Engineer: The site on this DUF982 domain-containing protein from Mesorhizobium mixes exposed hydrophobic side chains with charged and polar ones, across helices and loops. A binder has to cover the greasy parts without burying polar groups unpaired. Ours is a 74-residue minibinder.

The target sequence is: MLDQPIRSQNEAFYPNDLKTLRLAFDALCAEFCVLPDTADAQGIAAELIRLFQTGMASGDMLMMAVRARWQNEWKIAG

The starting binder is: MRRPVRRIRRILRRDPSLRALAIYMADMSDEEVVEFMARFFPPPEGYEPENEEEREILRLIRIFESLVAEARAA

Computed backbone of the complex, before any changes:
């Protein structure tokens, strides 16, 4: 049964969303040992922004999704 | 257009809450920055900040609105 509506997409960055995105970005960069001025950091930031704009606002969900995709795509490509 | 966008980029680089966006937007052209900010940072109607961090971020969003308007007028 649907208890809460799921946002269909996020078309604006509210202050709490920006905090969530920053925390997720910092945590992922630390986990992957990625410096912020690298192409890998750009990829992490781009994926976080893309996922958020599709409706994913939970920091835990964002980190899980990026972590899974980065490992699969990065290890397979490498 | 360059002066207001340079101020936008400076704010993005200096504020820790905007770090992911700053890195995401680093490769954008000046025109792309203005379009992205105008589309995804409209002033939130009726938004009330619940704490000091949200109040600071809201203040920055309003500054971005002014800078975007300035860049588009130039």
């Amino acid at each position: 049964m649907l208890d809460q509506p799921i946002r269909s997409q996020n078309e604006a960055f509210y202050p709490n969303d920006l905090k969530t995105l920053r925390l997720a970005f910092d945590a992922l960069c630390a986990e992957f040992c990625v410096l912020p001025d690298t192409a890998d950091a750009q990829g992490i930031a781009a994926e976080l922004i893309r996922l958020f704009q599709t409706g994913m606002a939970s920091g835990d969900m964002l980190m899980m999704a990026v972590r899974a995709r980065w490992q699969n795509e990065w290890k397979i490509a490498g | 257009m360059r002066r207001p966008v340079r101020r936008i980029r400076r704010i993005l680089r200096r504020d820790p809450s905007l770090r992911a966006l700053a890195i995401y937007m680093a490769d954008m052209s000046d025109e792309e920055v203005v379009e992205f900010m105008a589309r995804f940072f409209p002033p939130p109607e009726g938004y009330e900040p619940e704490n000091e961090e949200e109040r600071e971020i809201l203040r920055l969003i309003r500054i971005f609105e002014s800078l975007v308007a300035e860049a588009r007028a130039a």

Analyst: All structures and outcomes here come from computation, not from measurement. Each candidate is compared with the baseline, the best design so far.

Engineer: Would P to I at position 44 make the binder better?

Analyst: Probably not; predicted binding looks unchanged. In this binder loop, isoleucine rests against target Y14 as proline does. Contacts with target I49 and K19 disappear elsewhere, at no evident cost. Proline stays.

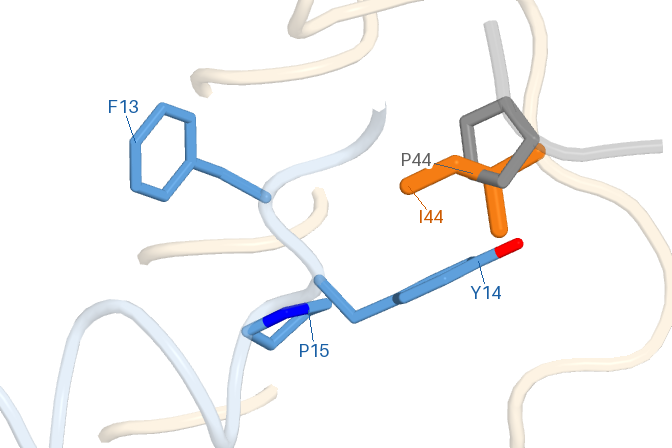
P to I at position 44, with the old side chain gray, the new one orange, and target F13, Y14 and P15 blue. In every panel, a dashed line is a polar contact in that particular model; only those that persist from model to model count as bonds in the text.

Engineer: How would you characterise the impact of Y to R at position 24?

Analyst: The modelled bound state is greatly destabilised. The tyrosine, in helix 2, covers target A45, A46 and I49 and has a backbone hydrogen bond to Q42. Arginine yields no reliable pose, plausibly because its charge suits that nonpolar patch poorly.

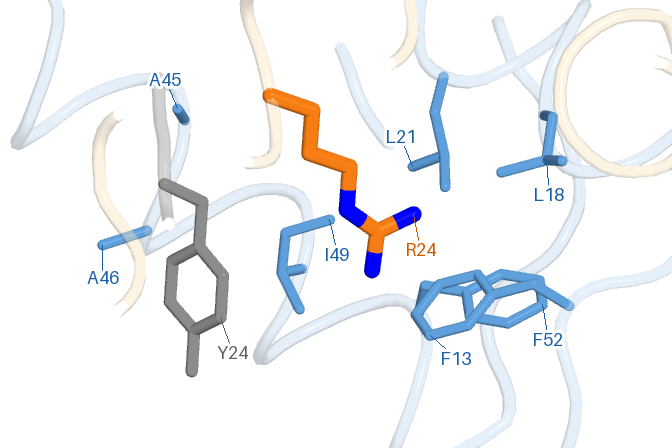
Y to R at position 24, overlaid on the earlier pose, with target A45, A46 and I49.

Engineer: Suppose someone swaps E to N at position 54. Is that an upgrade?

Analyst: No, a large predicted downgrade. The glutamate, in helix 4, lies against target P15. With the shorter, neutral asparagine, the binder cannot be placed with confidence, so length or charge may matter.

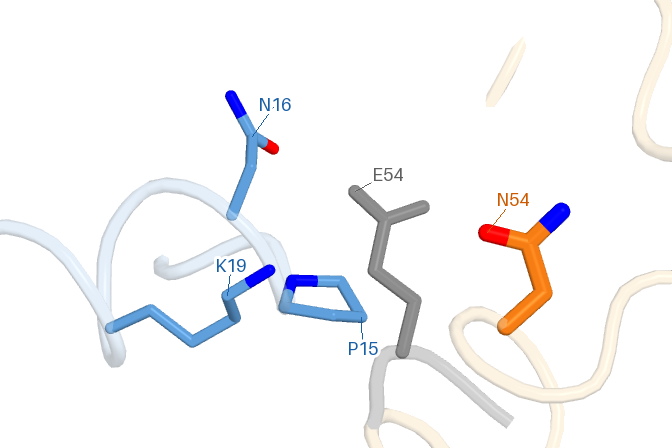
E to N at position 54, overlaid on the earlier pose, with target P15, N16 and K19.

Engineer: Does it bind better with E to F at position 54?

Analyst: No, it is predicted to bind far worse. Aromatic rings often stack on proline, yet replacing glutamate beside target P15 with one leaves no dependable complex.

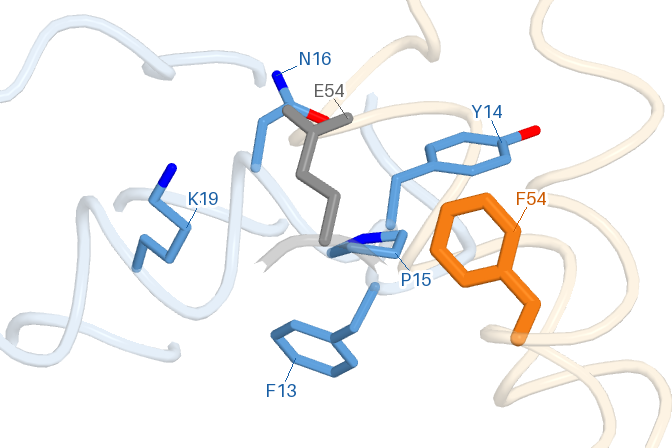
E to F at position 54, overlaid on the earlier pose, with target Y14, P15 and K19.

Engineer: Is E to W at position 54 something I'd regret ordering?

Analyst: Probably; computed binding gets much worse. Glutamate's contact with target P15 again gives way to an uncertain pose. All three replacements remove a negative charge near target K19, which may be the shared cause, though glutamate shows no salt bridge there.

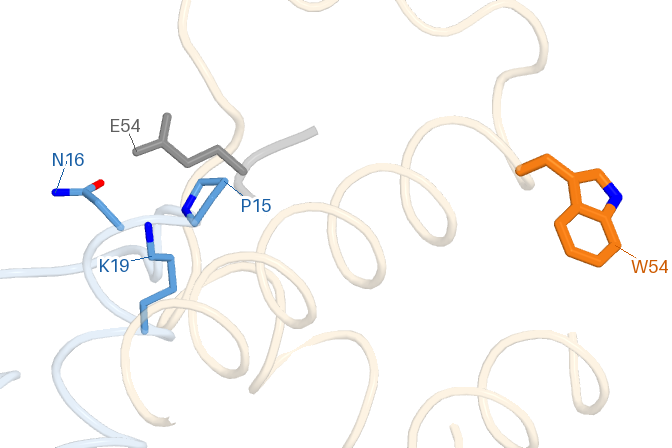
E to W at position 54, overlaid on the earlier pose, with target P15, N16 and K19.

Engineer: Would Y to M at position 24 improve the binder?

Analyst: Probably not; it looks worse in the prediction, with no trustworthy pose. Methionine is hydrophobic but flexible, and may cover target A45, A46 and I49 less well than a flat ring.

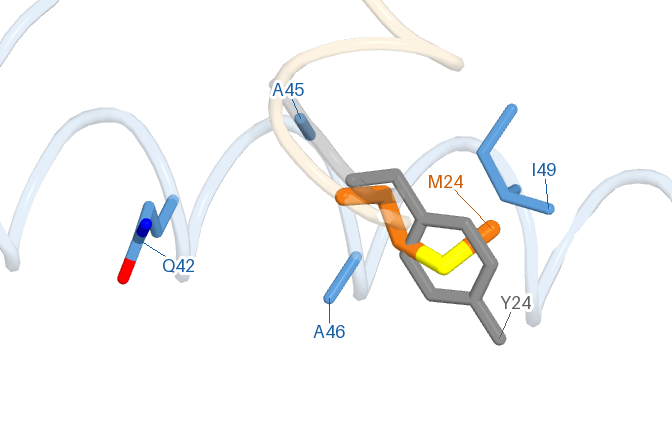
Y to M at position 24, with target Q42, A45, A46 and I49.

Engineer: What does A to Y at position 20 do to the bound state?

Analyst: It is predicted to stabilise it, and this candidate becomes the baseline. The alanine in helix 2 reaches only target F25. Tyrosine also meets target L21 and R22 and hydrogen bonds to the backbone of target L18. Covering more surface while pairing its hydroxyl seems to outweigh the contacts that binder R19, I23 and I57 give up.

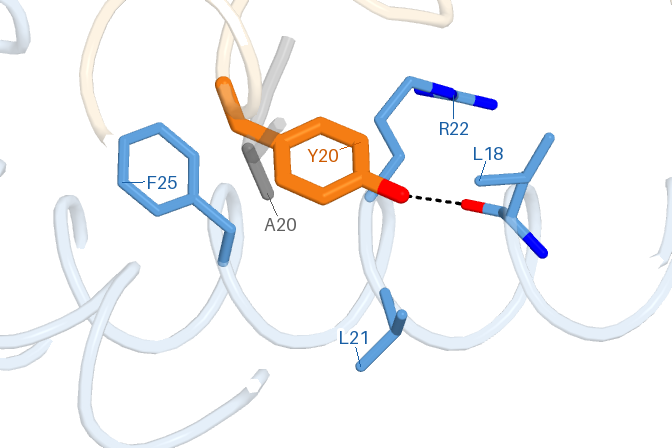
A to Y at position 20, with target L18, L21, R22 and F25.

Engineer: Suppose we put in R to K at position 39. An upgrade?

Analyst: More of a wash, by prediction. Either side chain forms a salt bridge from helix 3 to target E11, so they appear interchangeable. Arginine stays.

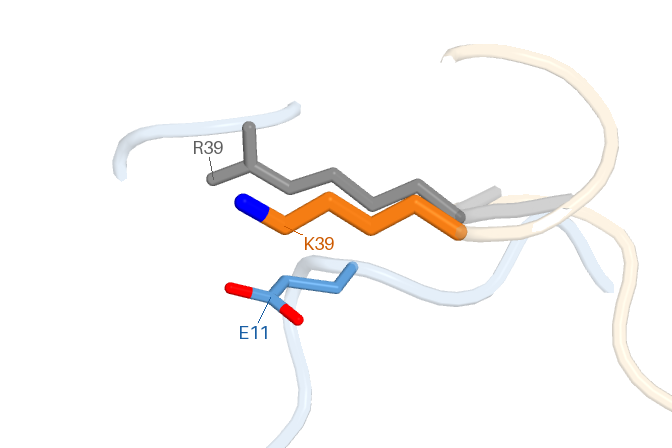
R to K at position 39, with target E11.

Engineer: Is the target bound better with Y to F at position 24?

Analyst: No, computed binding is about the same. Phenylalanine keeps target A46 and I49 but loses A45, and binder residues 40 to 42 shed some contacts. This suggests that the ring matters more than the hydroxyl. The baseline keeps tyrosine.

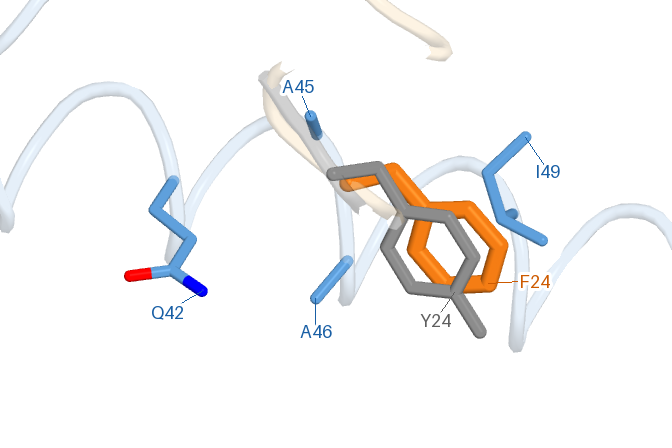
Y to F at position 24, with target Q42, A45, A46 and I49.

Engineer: Would I regret ordering A to S at position 73?

Analyst: Not really; expected binding is unchanged. Neither residue, at the end of helix 4, touches the target consistently. Binder E53 picks up a contact with target K19, but the substitution is not carried forward.

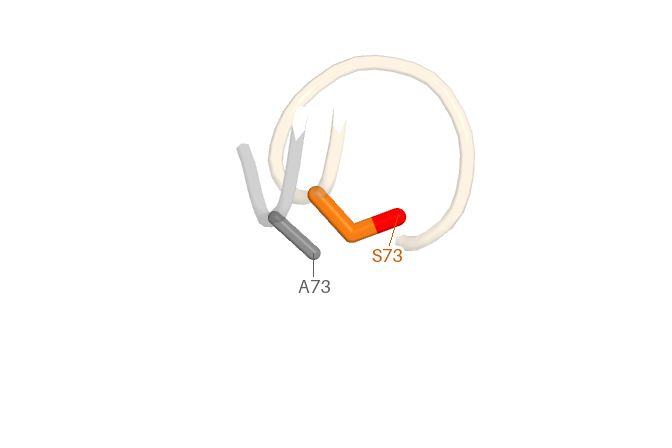
A to S at position 73, with no target residue near enough to draw.

Engineer: Would F to L at position 40 make a better binder?

Analyst: Probably, yes; predicted binding improves, and the baseline now carries Y20 and L40. The loop phenylalanine touches target E11, F13 and Q53, with a backbone hydrogen bond to F13. Leucine drops that bond and sits against target F13 and L18, both hydrophobic. Binder F41 loses its packing against target F13, while helix 4 gains contacts with target N16, L18 and K19. Perhaps the smaller side chain lets the binder settle more favourably.

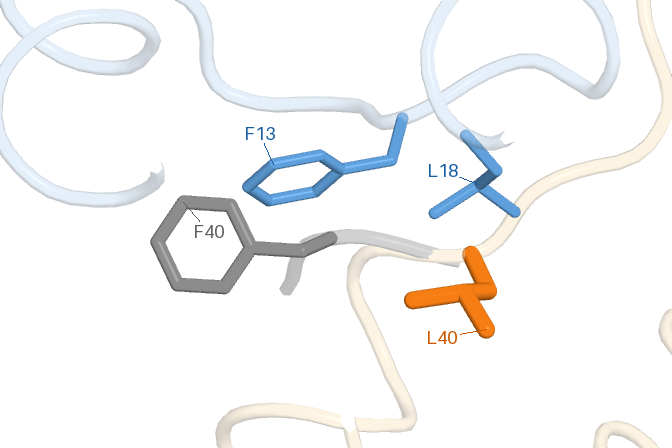
F to L at position 40, with the old binder overlaid on the new pose, beside target F13 and L18.

Engineer: How does R to N at position 19 affect the bound state?

Analyst: The modelled complex is destabilised. Arginine reaches from helix 2 to lie against target P36 and form a salt bridge with D37. Asparagine makes no lasting contact, presumably lacking both the reach and the charge.

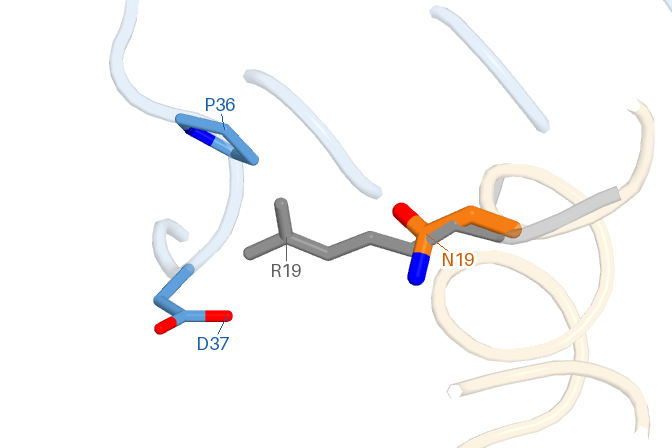
R to N at position 19, with target P36 and D37.

Engineer: Say someone swaps I to A at position 23. Is that an upgrade?

Analyst: No, a predicted downgrade. The isoleucine in helix 2 fits among target F25, P36, A41 and Q42. Alanine loses F25 and only grazes the others, probably leaving that space underfilled.

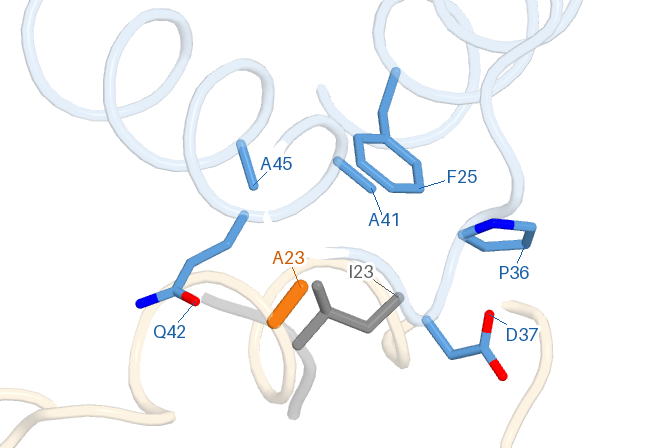
I to A at position 23, with target F25, P36, A41 and Q42.

Engineer: Does the current baseline bind better with P to I at position 44?

Analyst: No, far worse in the prediction. Proline touches target Y14, but isoleucine now finds no stable partner. Helix 4 loses contacts with target N16 and L18, although binder Y24 and Y47 gain others. The same substitution is neutral in the starting design, so the loop may depend more on proline's rigidity once Y20 and L40 are present.

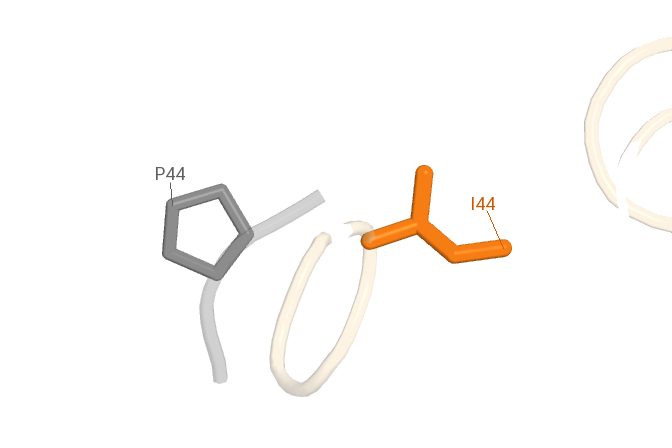
P to I at position 44, with the old binder overlaid on the new pose and no target residue near enough to draw.

Engineer: Is I to R at position 23 an order I'd regret?

Analyst: Probably; expected binding falls sharply. Isoleucine's fit against target F25, P36, A41 and Q42 gives way to no convincing pose. Together with alanine, this suggests the spot needs bulk that is nonpolar.

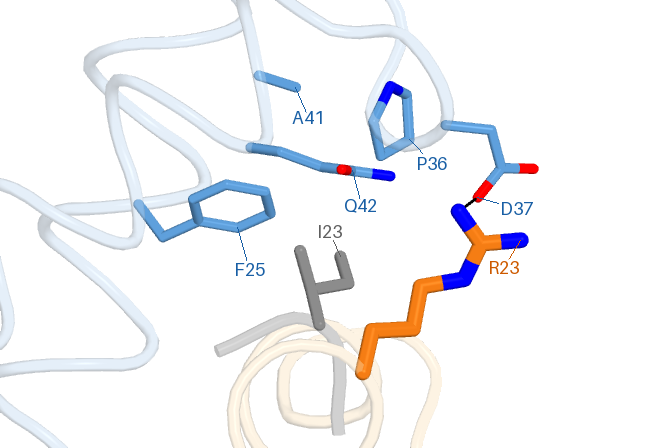
I to R at position 23, with target F25, P36, D37, A41 and Q42.

Engineer: Would I to Y at position 57 help?

Analyst: Probably not; modelled binding looks worse. Both residues reach target P15 and L18 from helix 4, but with tyrosine, binder I61 loses target P15. The larger ring may hold its neighbour away.

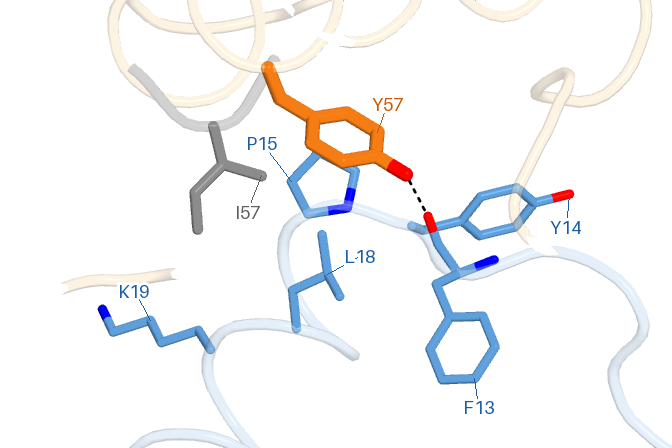
I to Y at position 57, with target P15, L18 and K19.

Engineer: How would you characterise Y to M at position 24 on this baseline?

Analyst: The computed bound state is strongly destabilised. Methionine touches target A45, A46 and I49 just as tyrosine does, so the local contacts don't explain it. Elsewhere, helix 4 loses contacts with target P15, N16 and L18, despite the binder's gains at target I49 and K19. A preference for an aromatic ring fits every variant here.

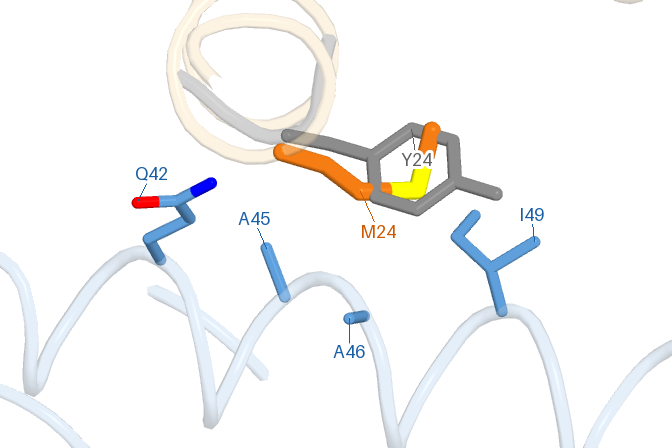
Y to M at position 24, beside target Q42, A45, A46 and I49.

Engineer: Suppose we swap R to E at position 39. Does that upgrade binding?

Analyst: No, it is predicted to be a wash. In this baseline, arginine rests against target F13 and bonds to it backbone to backbone. Glutamate keeps both interactions and adds a hydrogen bond to target Q53. A main-chain bond needs no particular side-chain charge, which may explain the tolerance. Arginine stays.

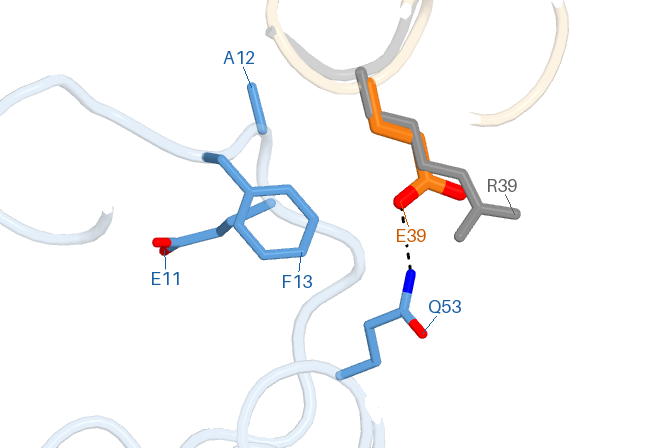
R to E at position 39, with target E11, F13 and Q53.

Engineer: Does the binder do better with F to G at position 41?

Analyst: Yes, predicted binding is better, and the substitution joins the baseline. The loop phenylalanine only brushes target F13, and glycine only skims target A12, F13 and Y14, so contacts offer little explanation. Glycine may remove unhelpful bulk or allow an easier backbone turn.

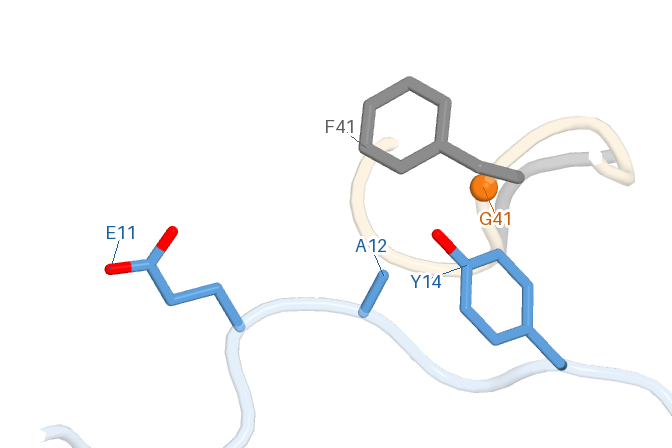
F to G at position 41, with target E11, A12 and Y14.

Engineer: Which design comes out best overall?

Analyst: The one combining A to Y at position 20, F to L at position 40 and F to G at position 41. It is predicted to bind far better than the start, with a confidently modelled interface.

Its sequence is: MRRPVRRIRRILRRDPSLRYLAIYMADMSDEEVVEFMARLGPPPEGYEPENEEEREILRLIRIFESLVAEARAA

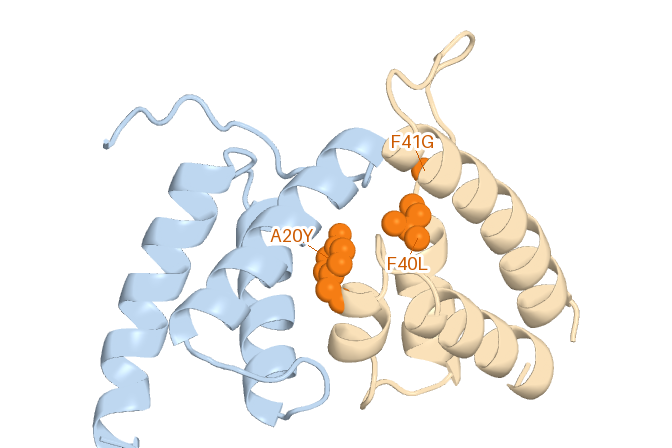
The whole final complex, with the target pale blue, the binder pale orange and the side chains that differ from the start as orange spheres.

Engineer: So what does this target want from a binder?

Analyst: On helix 2, the predictions favour arginine at 19 to pair with target D37, tyrosine at 20 to cover target L21, R22 and F25, nonpolar bulk at 23 against target F25 and P36, and an aromatic ring at 24 over target A46 and I49. Around target F13 to L18, they favour leucine at 40, glycine at 41, proline at 44, glutamate at 54 and isoleucine at 57. Position 39 bonds through its backbone and tolerates either charge.

They argue against arginine at 23 or 24, methionine at 24, shortening 19 or 23, and enlarging 57 to tyrosine. Every replacement tried at 54 fares badly. Position 44 adds a caution: a substitution that looks harmless in one design can be costly after the interface shifts.